Fitting a nanobody to a Caldivirga DUF104 protein

How could a binder cover exposed tryptophans and leucines while accommodating the glutamates and arginines around them? That was the chemical problem posed by this site on a DUF104 domain-containing protein from Caldivirga. All structures and binding changes here were computed, and none was checked by experiment.

The target sequence was: MLVVSVSYDKLRRVASSHPAYRLIEEGDRVEVLFYPPTEDSASSTSDFERDYSETVVRIIGVRRGDVVEFTEAFVERGNERRRLSLDELELWVNEIEWLA

The starting nanobody was: QVQLQESGGGLVQAGGSLRLSCTTSGFTLRTYSMSWFRQAPGEEREFVGAIRWSDGRTYYADSVKGRFTISRDNAKNTFYLQMNSLKTEDTAVYYCAALGSDRDSPDPLSLGFYWGQGTQVTVSS

Folding the sequences together gives this model.
């Protein structure tokens, strides 16, 4: 079975240096959130605009020592979501790896 | 019928060069990043490199660093992979994948990865 993982230290660096990324931890459970920038930079400064159009990618995993092993991911907007395929999850991990 | 389309593959001798292109067809894609992957027969898919839309930064796998260059033409919504100093080890099917959203889709969850069909690159000794 192919394991999709990233260094915990790299995750921390990405979340601290890239404002579109947020890291949520609860025990060993880890969630990485990506908030895609809005199409128009002027509208990206409006809190009301964010509430109506906010899409988030949520990437879920478990921390095992120095690595986080990701198991699933979703694209979410409001009450709707789409589960990402394993191939898509691998692509997201590659994005995170190269951001660090 | 929305898809990415690779082109520019072919047969080339070692030491030669090729330029691959990746374009969208049938829609306008808001692209956050573009990646190139390759897969040789019997091997796992390998990351080649990527370019990020917001700042134009590029990232490359060690095996291609210094030989391959990724660029974009935003007016044509086209991404390129310039491959120089090709080696027989570079023989593979090359795929482009874009992280983006379909500007023409009513689907609020269109954010995701869009793939091409692949183009064959064969480097002969």

Numbering ran sequentially along each chain, without an antibody scheme. Each mutant was compared with its parent, the best design up to that point.

The first mutant changed the binder's Pro108 to Asp and Leu109 to Pro, in CDR3. The proline had touched target Arg77, while the leucine had lain against Val75 through Arg77 and Glu80 through Arg82, with a backbone hydrogen bond to Arg82. With these edits, the binder was expected to bind less tightly. No reliable pose emerged to explain why.

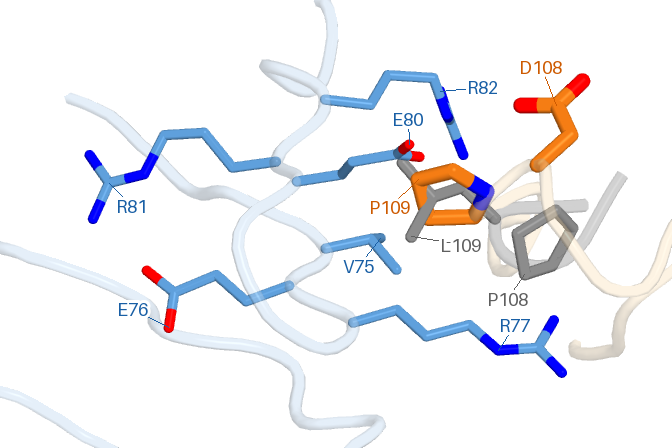
Pro108 to Asp and Leu109 to Pro near target Val75, Arg77 and Arg82, with old side chains gray, new ones orange and target residues blue. Here and below, any dashes link polar atoms that lie close in one sampled model; the text follows the consensus of the predictions, so the two can differ.

Next came Leu109 to Val with Leu111 to Arg. Binder Leu111 had touched target Pro36 and Val75 and made a backbone hydrogen bond to Arg82. I'd call this pair a predicted loser. The mutant could not be placed confidently, and either edit might have disturbed nonpolar packing.

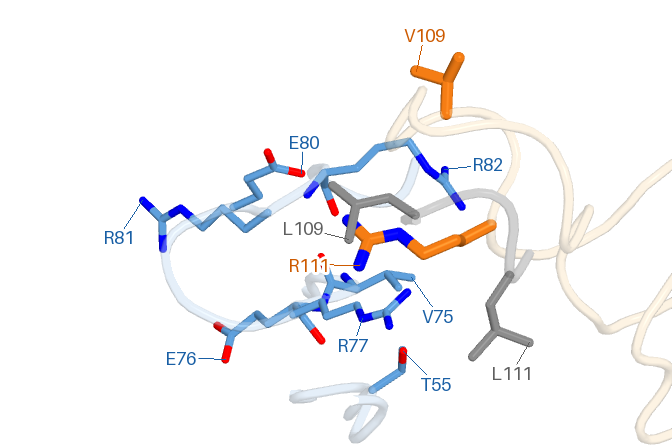
Leu109 to Val and Leu111 to Arg, overlaid on the parent's pose near target Thr55, Val75 and Arg82.

Pro108 to Gln replaced only the proline resting on target Arg77. The computed verdict was a roughly equivalent binder, and the parent stayed. Glutamine found no lasting contact, suggesting that the proline's contact had contributed little.

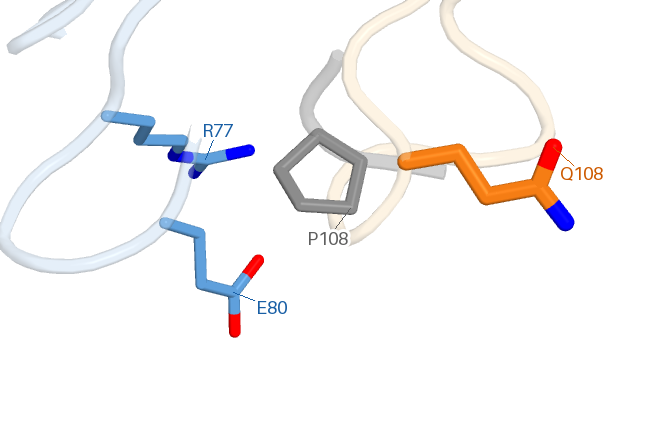
Pro108 to Gln near target Arg77 and Glu80.

Tyr59 to Ile and Phe113 to Asn replaced two binder rings, one in CDR2 against target Trp98, the other in CDR3 against Glu88, Leu91 and Trp92. The predicted consequence for complex formation was a loss. There was no dependable pose, though removing either ring could have cost hydrophobic contact.

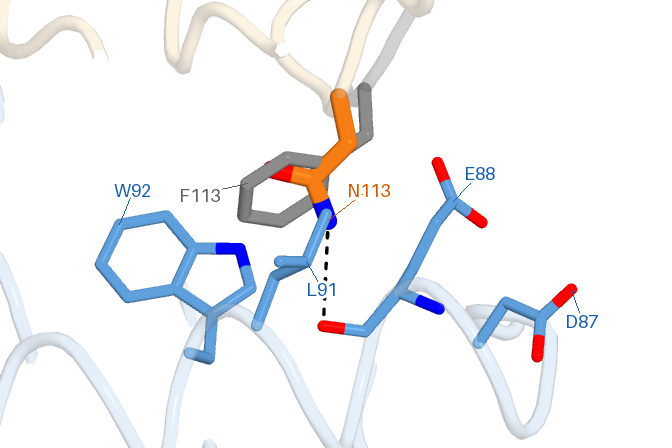
Phe113 to Asn near target Glu88, Leu91 and Trp92.

Leu109 to Ser changed just the leucine lying across target Val75, Arg82 and their neighbours. This mutant was expected to bind less tightly. Its placement was uncertain, but a small polar side chain probably could not cover the same surface.

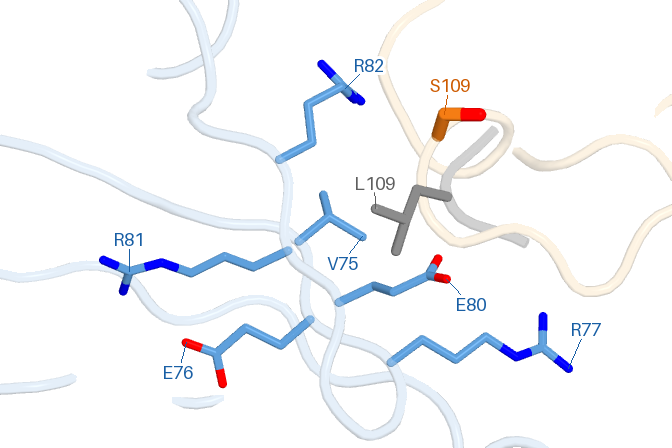
Leu109 to Ser near target Val75, Arg77 and Arg82.

Leu111 to His came with Gly112 to Glu. The leucine had met target Pro36, Val75 and Arg82, while the glycine had only grazed Arg82 and Glu88. I'd call the combination a loser for predicted binding. Without a trustworthy pose, contacts could not explain it.

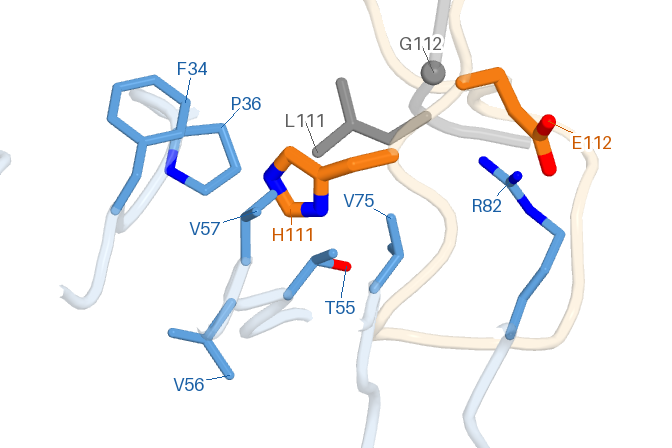
Leu111 to His and Gly112 to Glu, overlaid on the parent's pose near target Pro36, Val75 and Arg82.

Arg52 to Glu reversed a charge in CDR2, where the arginine had leaned on target Leu99. The computed verdict was a greatly improved binder, which became the parent. Glu52 touched target Trp98 and Leu99, and the binder's own Leu99 gained contact with target Phe34. The shorter side chain may have fitted this helix better. Simple charge pairing offered no explanation, since the new glutamate sat near target Glu95.

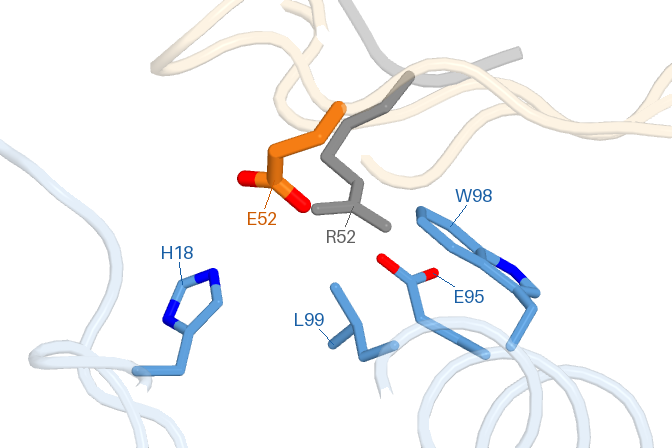
Arg52 to Glu near target Glu95, Trp98 and Leu99.

Asp102 to Trp altered a CDR3 residue with no persistent target contact. The modelled consequence was essentially no difference, and the edit was not kept. Tryptophan found no steady partner either, so its extra surface apparently went unused.

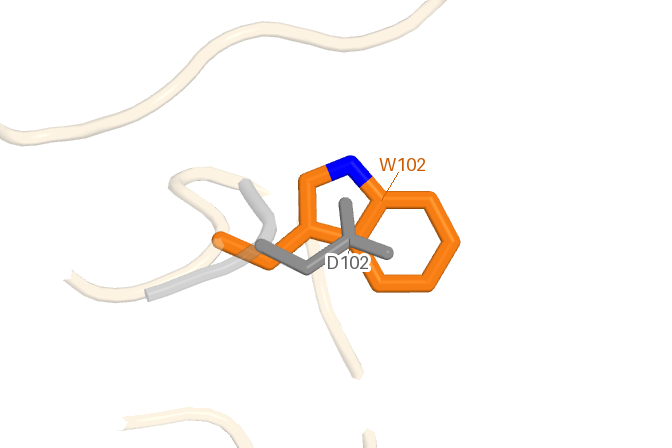
Asp102 to Trp, with no target residue close enough to draw.

The binder's Leu99 to Asp put a charge where CDR3 had touched target Phe34 and Trp92. With it, binding was expected to weaken. Aspartate still met Trp92, but lost Phe34 and lay near target Glu95, so lost packing and repulsion were both plausible causes.

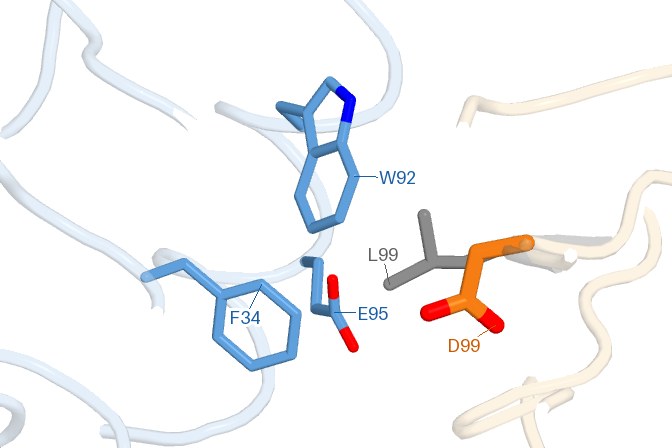
Binder Leu99 to Asp near target Phe34, Trp92 and Glu95.

Thr31 to Val in CDR1 accompanied Arg103 to Glu in CDR3. Neither old residue held a steady contact in the parent, although Arg103 had paired with target Glu39 in the starting design. I'd call this a predicted winner, and both edits were carried forward. Val31 remained unengaged, while Glu103 made a backbone hydrogen bond with target Arg50. An acid may have suited that arginine's surroundings, but neither edit was tried alone.

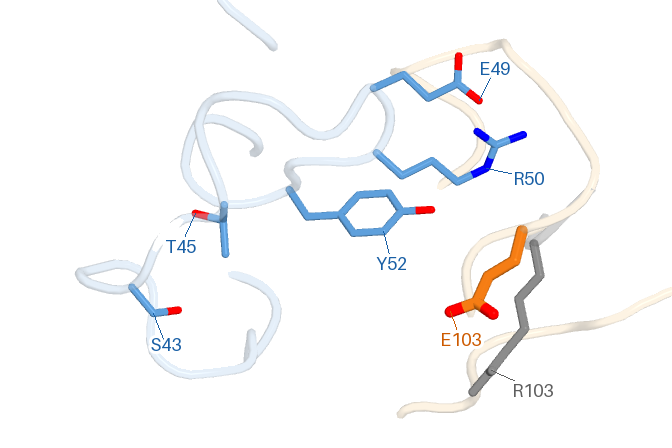
Arg103 to Glu near target Glu49, Arg50 and Tyr52.

Leu109 to Tyr placed a ring where leucine had covered the target strands around Val75 and Arg82. The verdict was a binder predicted to be impaired. Tyrosine made hydrogen bonds to target Glu80 and Arg81 but gave up Glu76 and Arg77. Leucine's shape seemed to matter more than added polar bonds.

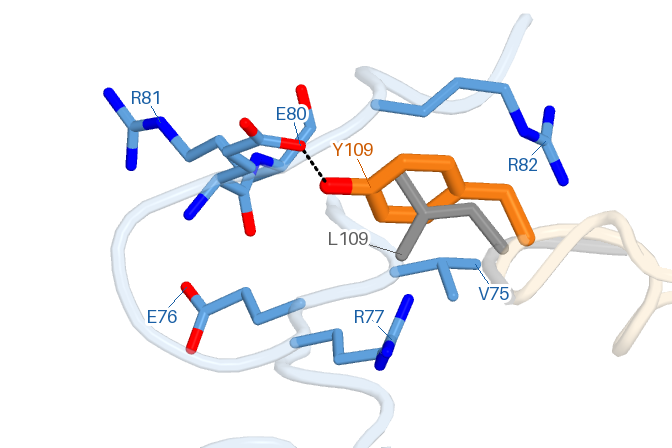
Leu109 to Tyr near target Val75, Arg77, Glu80 and Arg81.

Ser110 to Asp changed a CDR3 residue that had merely brushed target Arg82. The predicted consequence was a gain in binding, and this mutant became the parent. Aspartate formed a salt bridge with target Arg50 and a hydrogen bond with Tyr52, which probably explained the gain. Packing also shifted elsewhere, adding contacts with target Asn94, Glu95 and Leu99 and shedding some with Phe34 and Val57.

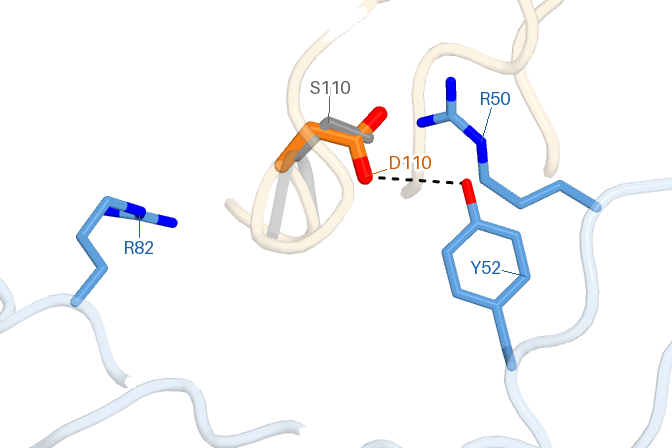
Ser110 to Asp near target Arg50, Tyr52 and Arg82.

Asp110 to Trp then replaced that partner of target Arg50 and Tyr52 with a large aromatic. The binder was expected to hold less tightly. Tryptophan settled against target Arg82, which apparently did not repay the loss of both polar bonds.

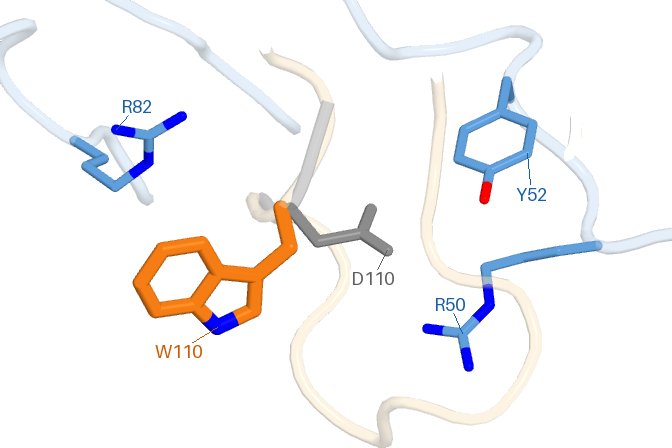
Asp110 to Trp near target Arg50, Tyr52 and Arg82.

Asp110 to Gly removed the same side chain altogether. I'd call it a loser for modelled binding. Glycine only skimmed target Arg82. With serine, tryptophan and glycine all trailing aspartate, the position seemed to need the carboxylate more than any particular size.

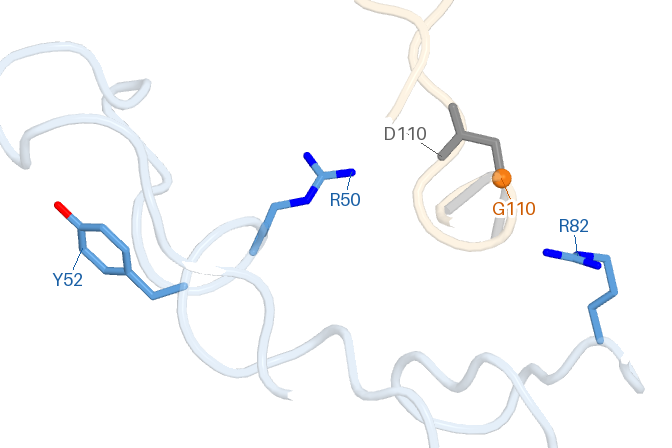
Asp110 to Gly near target Arg50, Tyr52 and Arg82.

Glu52 to Arg and Asp110 to Ser restored two starting residues. The glutamate had touched target Trp98, and the aspartate had held Arg50 and Tyr52. The computed verdict was a severely impaired binder. Arginine returned to target Leu99, and serine had no stable partner. This agreed with the earlier single edits, without showing each one's share of the loss.

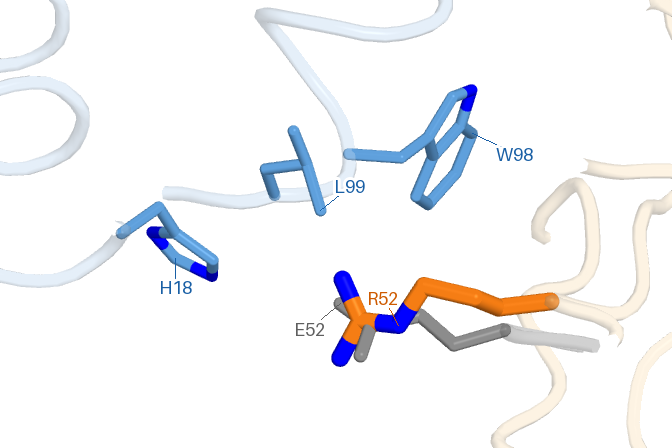
Glu52 to Arg near target His18, Trp98 and Leu99.

Tyr32 to Leu changed the CDR1 ring that had rested on target Phe34, Pro36 and Pro37. The predicted consequence for the complex was a large loss. Leucine kept Phe34 and Pro37 but missed Pro36, and contacts shifted elsewhere. A broad, flat ring probably spanned these prolines better than a branched chain could.

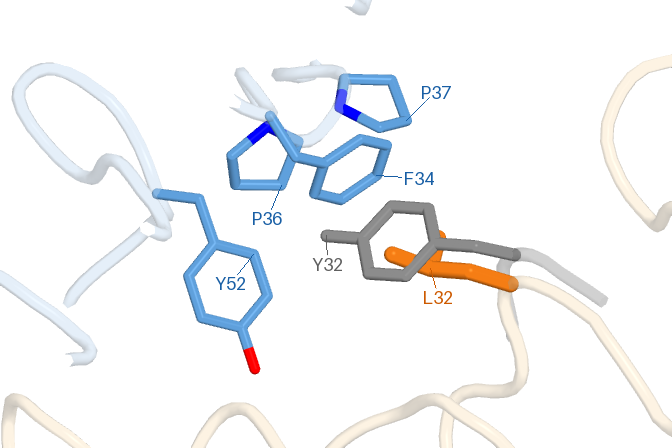
Tyr32 to Leu near target Phe34, Pro36 and Pro37.

Tyr32 to Ala, at that same patch, was paired with Asp102 to Leu, where the aspartate now lightly touched target Arg50 and Tyr52. With both edits, the binder was expected to bind far less tightly. No convincing pose emerged. Losing the ring was a plausible cause, although the two effects could not be separated.

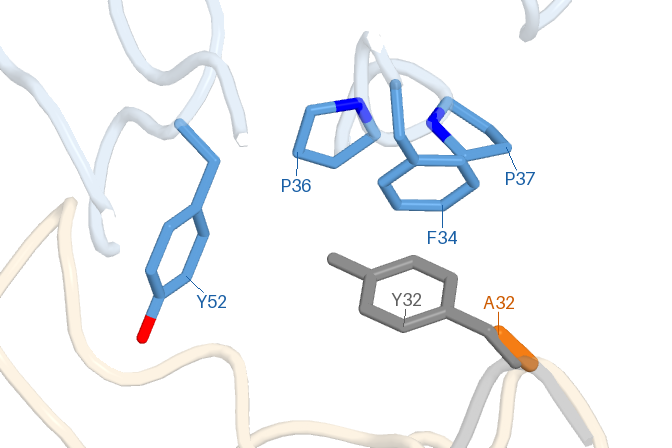
Tyr32 to Ala, overlaid on the parent's pose near target Phe34, Pro36 and Pro37.

The best design overall carried Thr31 to Val, Arg52 to Glu, Arg103 to Glu and Ser110 to Asp. It was predicted to bind far better than the start, with moderate confidence in its modelled interface.

Its sequence was: QVQLQESGGGLVQAGGSLRLSCTTSGFTLRVYSMSWFRQAPGEEREFVGAIEWSDGRTYYADSVKGRFTISRDNAKNTFYLQMNSLKTEDTAVYYCAALGSDEDSPDPLDLGFYWGQGTQVTVSS

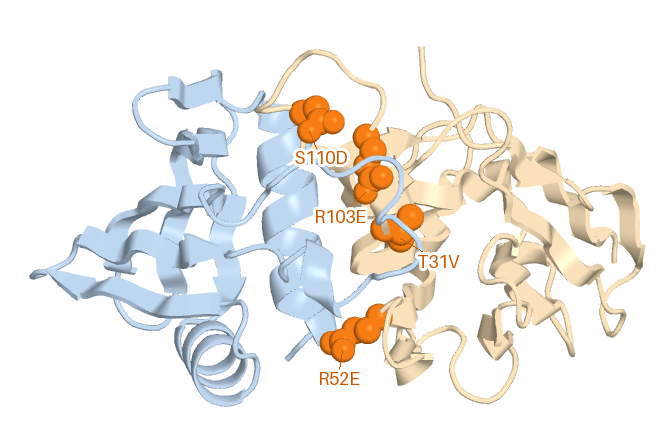
The final complex, with the target pale blue, the binder pale orange and side chains that differ from the start as orange spheres.

So what did this target want? The predictions favored a binder with an aromatic ring at 32 against target Phe34, Pro36 and Pro37, and leucine at 109 across the strands bearing Val75 and Arg82. They preferred glutamate to arginine at 52, beside target Trp98, and aspartate at 110, facing target Arg50 and Tyr52. Binder Val31 and Glu103 were favored as a pair.

They also favored keeping the binder's Leu99 against target Trp92, along with the hydrophobic contacts of binder Tyr59, Leu111 and Phe113, though those three were only edited in combinations. Single edits at binder positions 102 and 108 made little difference. The things to avoid, on these predictions, were an aspartate at binder position 99, a smaller or bulkier replacement for Leu109, and the loss of either the ring at 32 or the carboxylate at 110.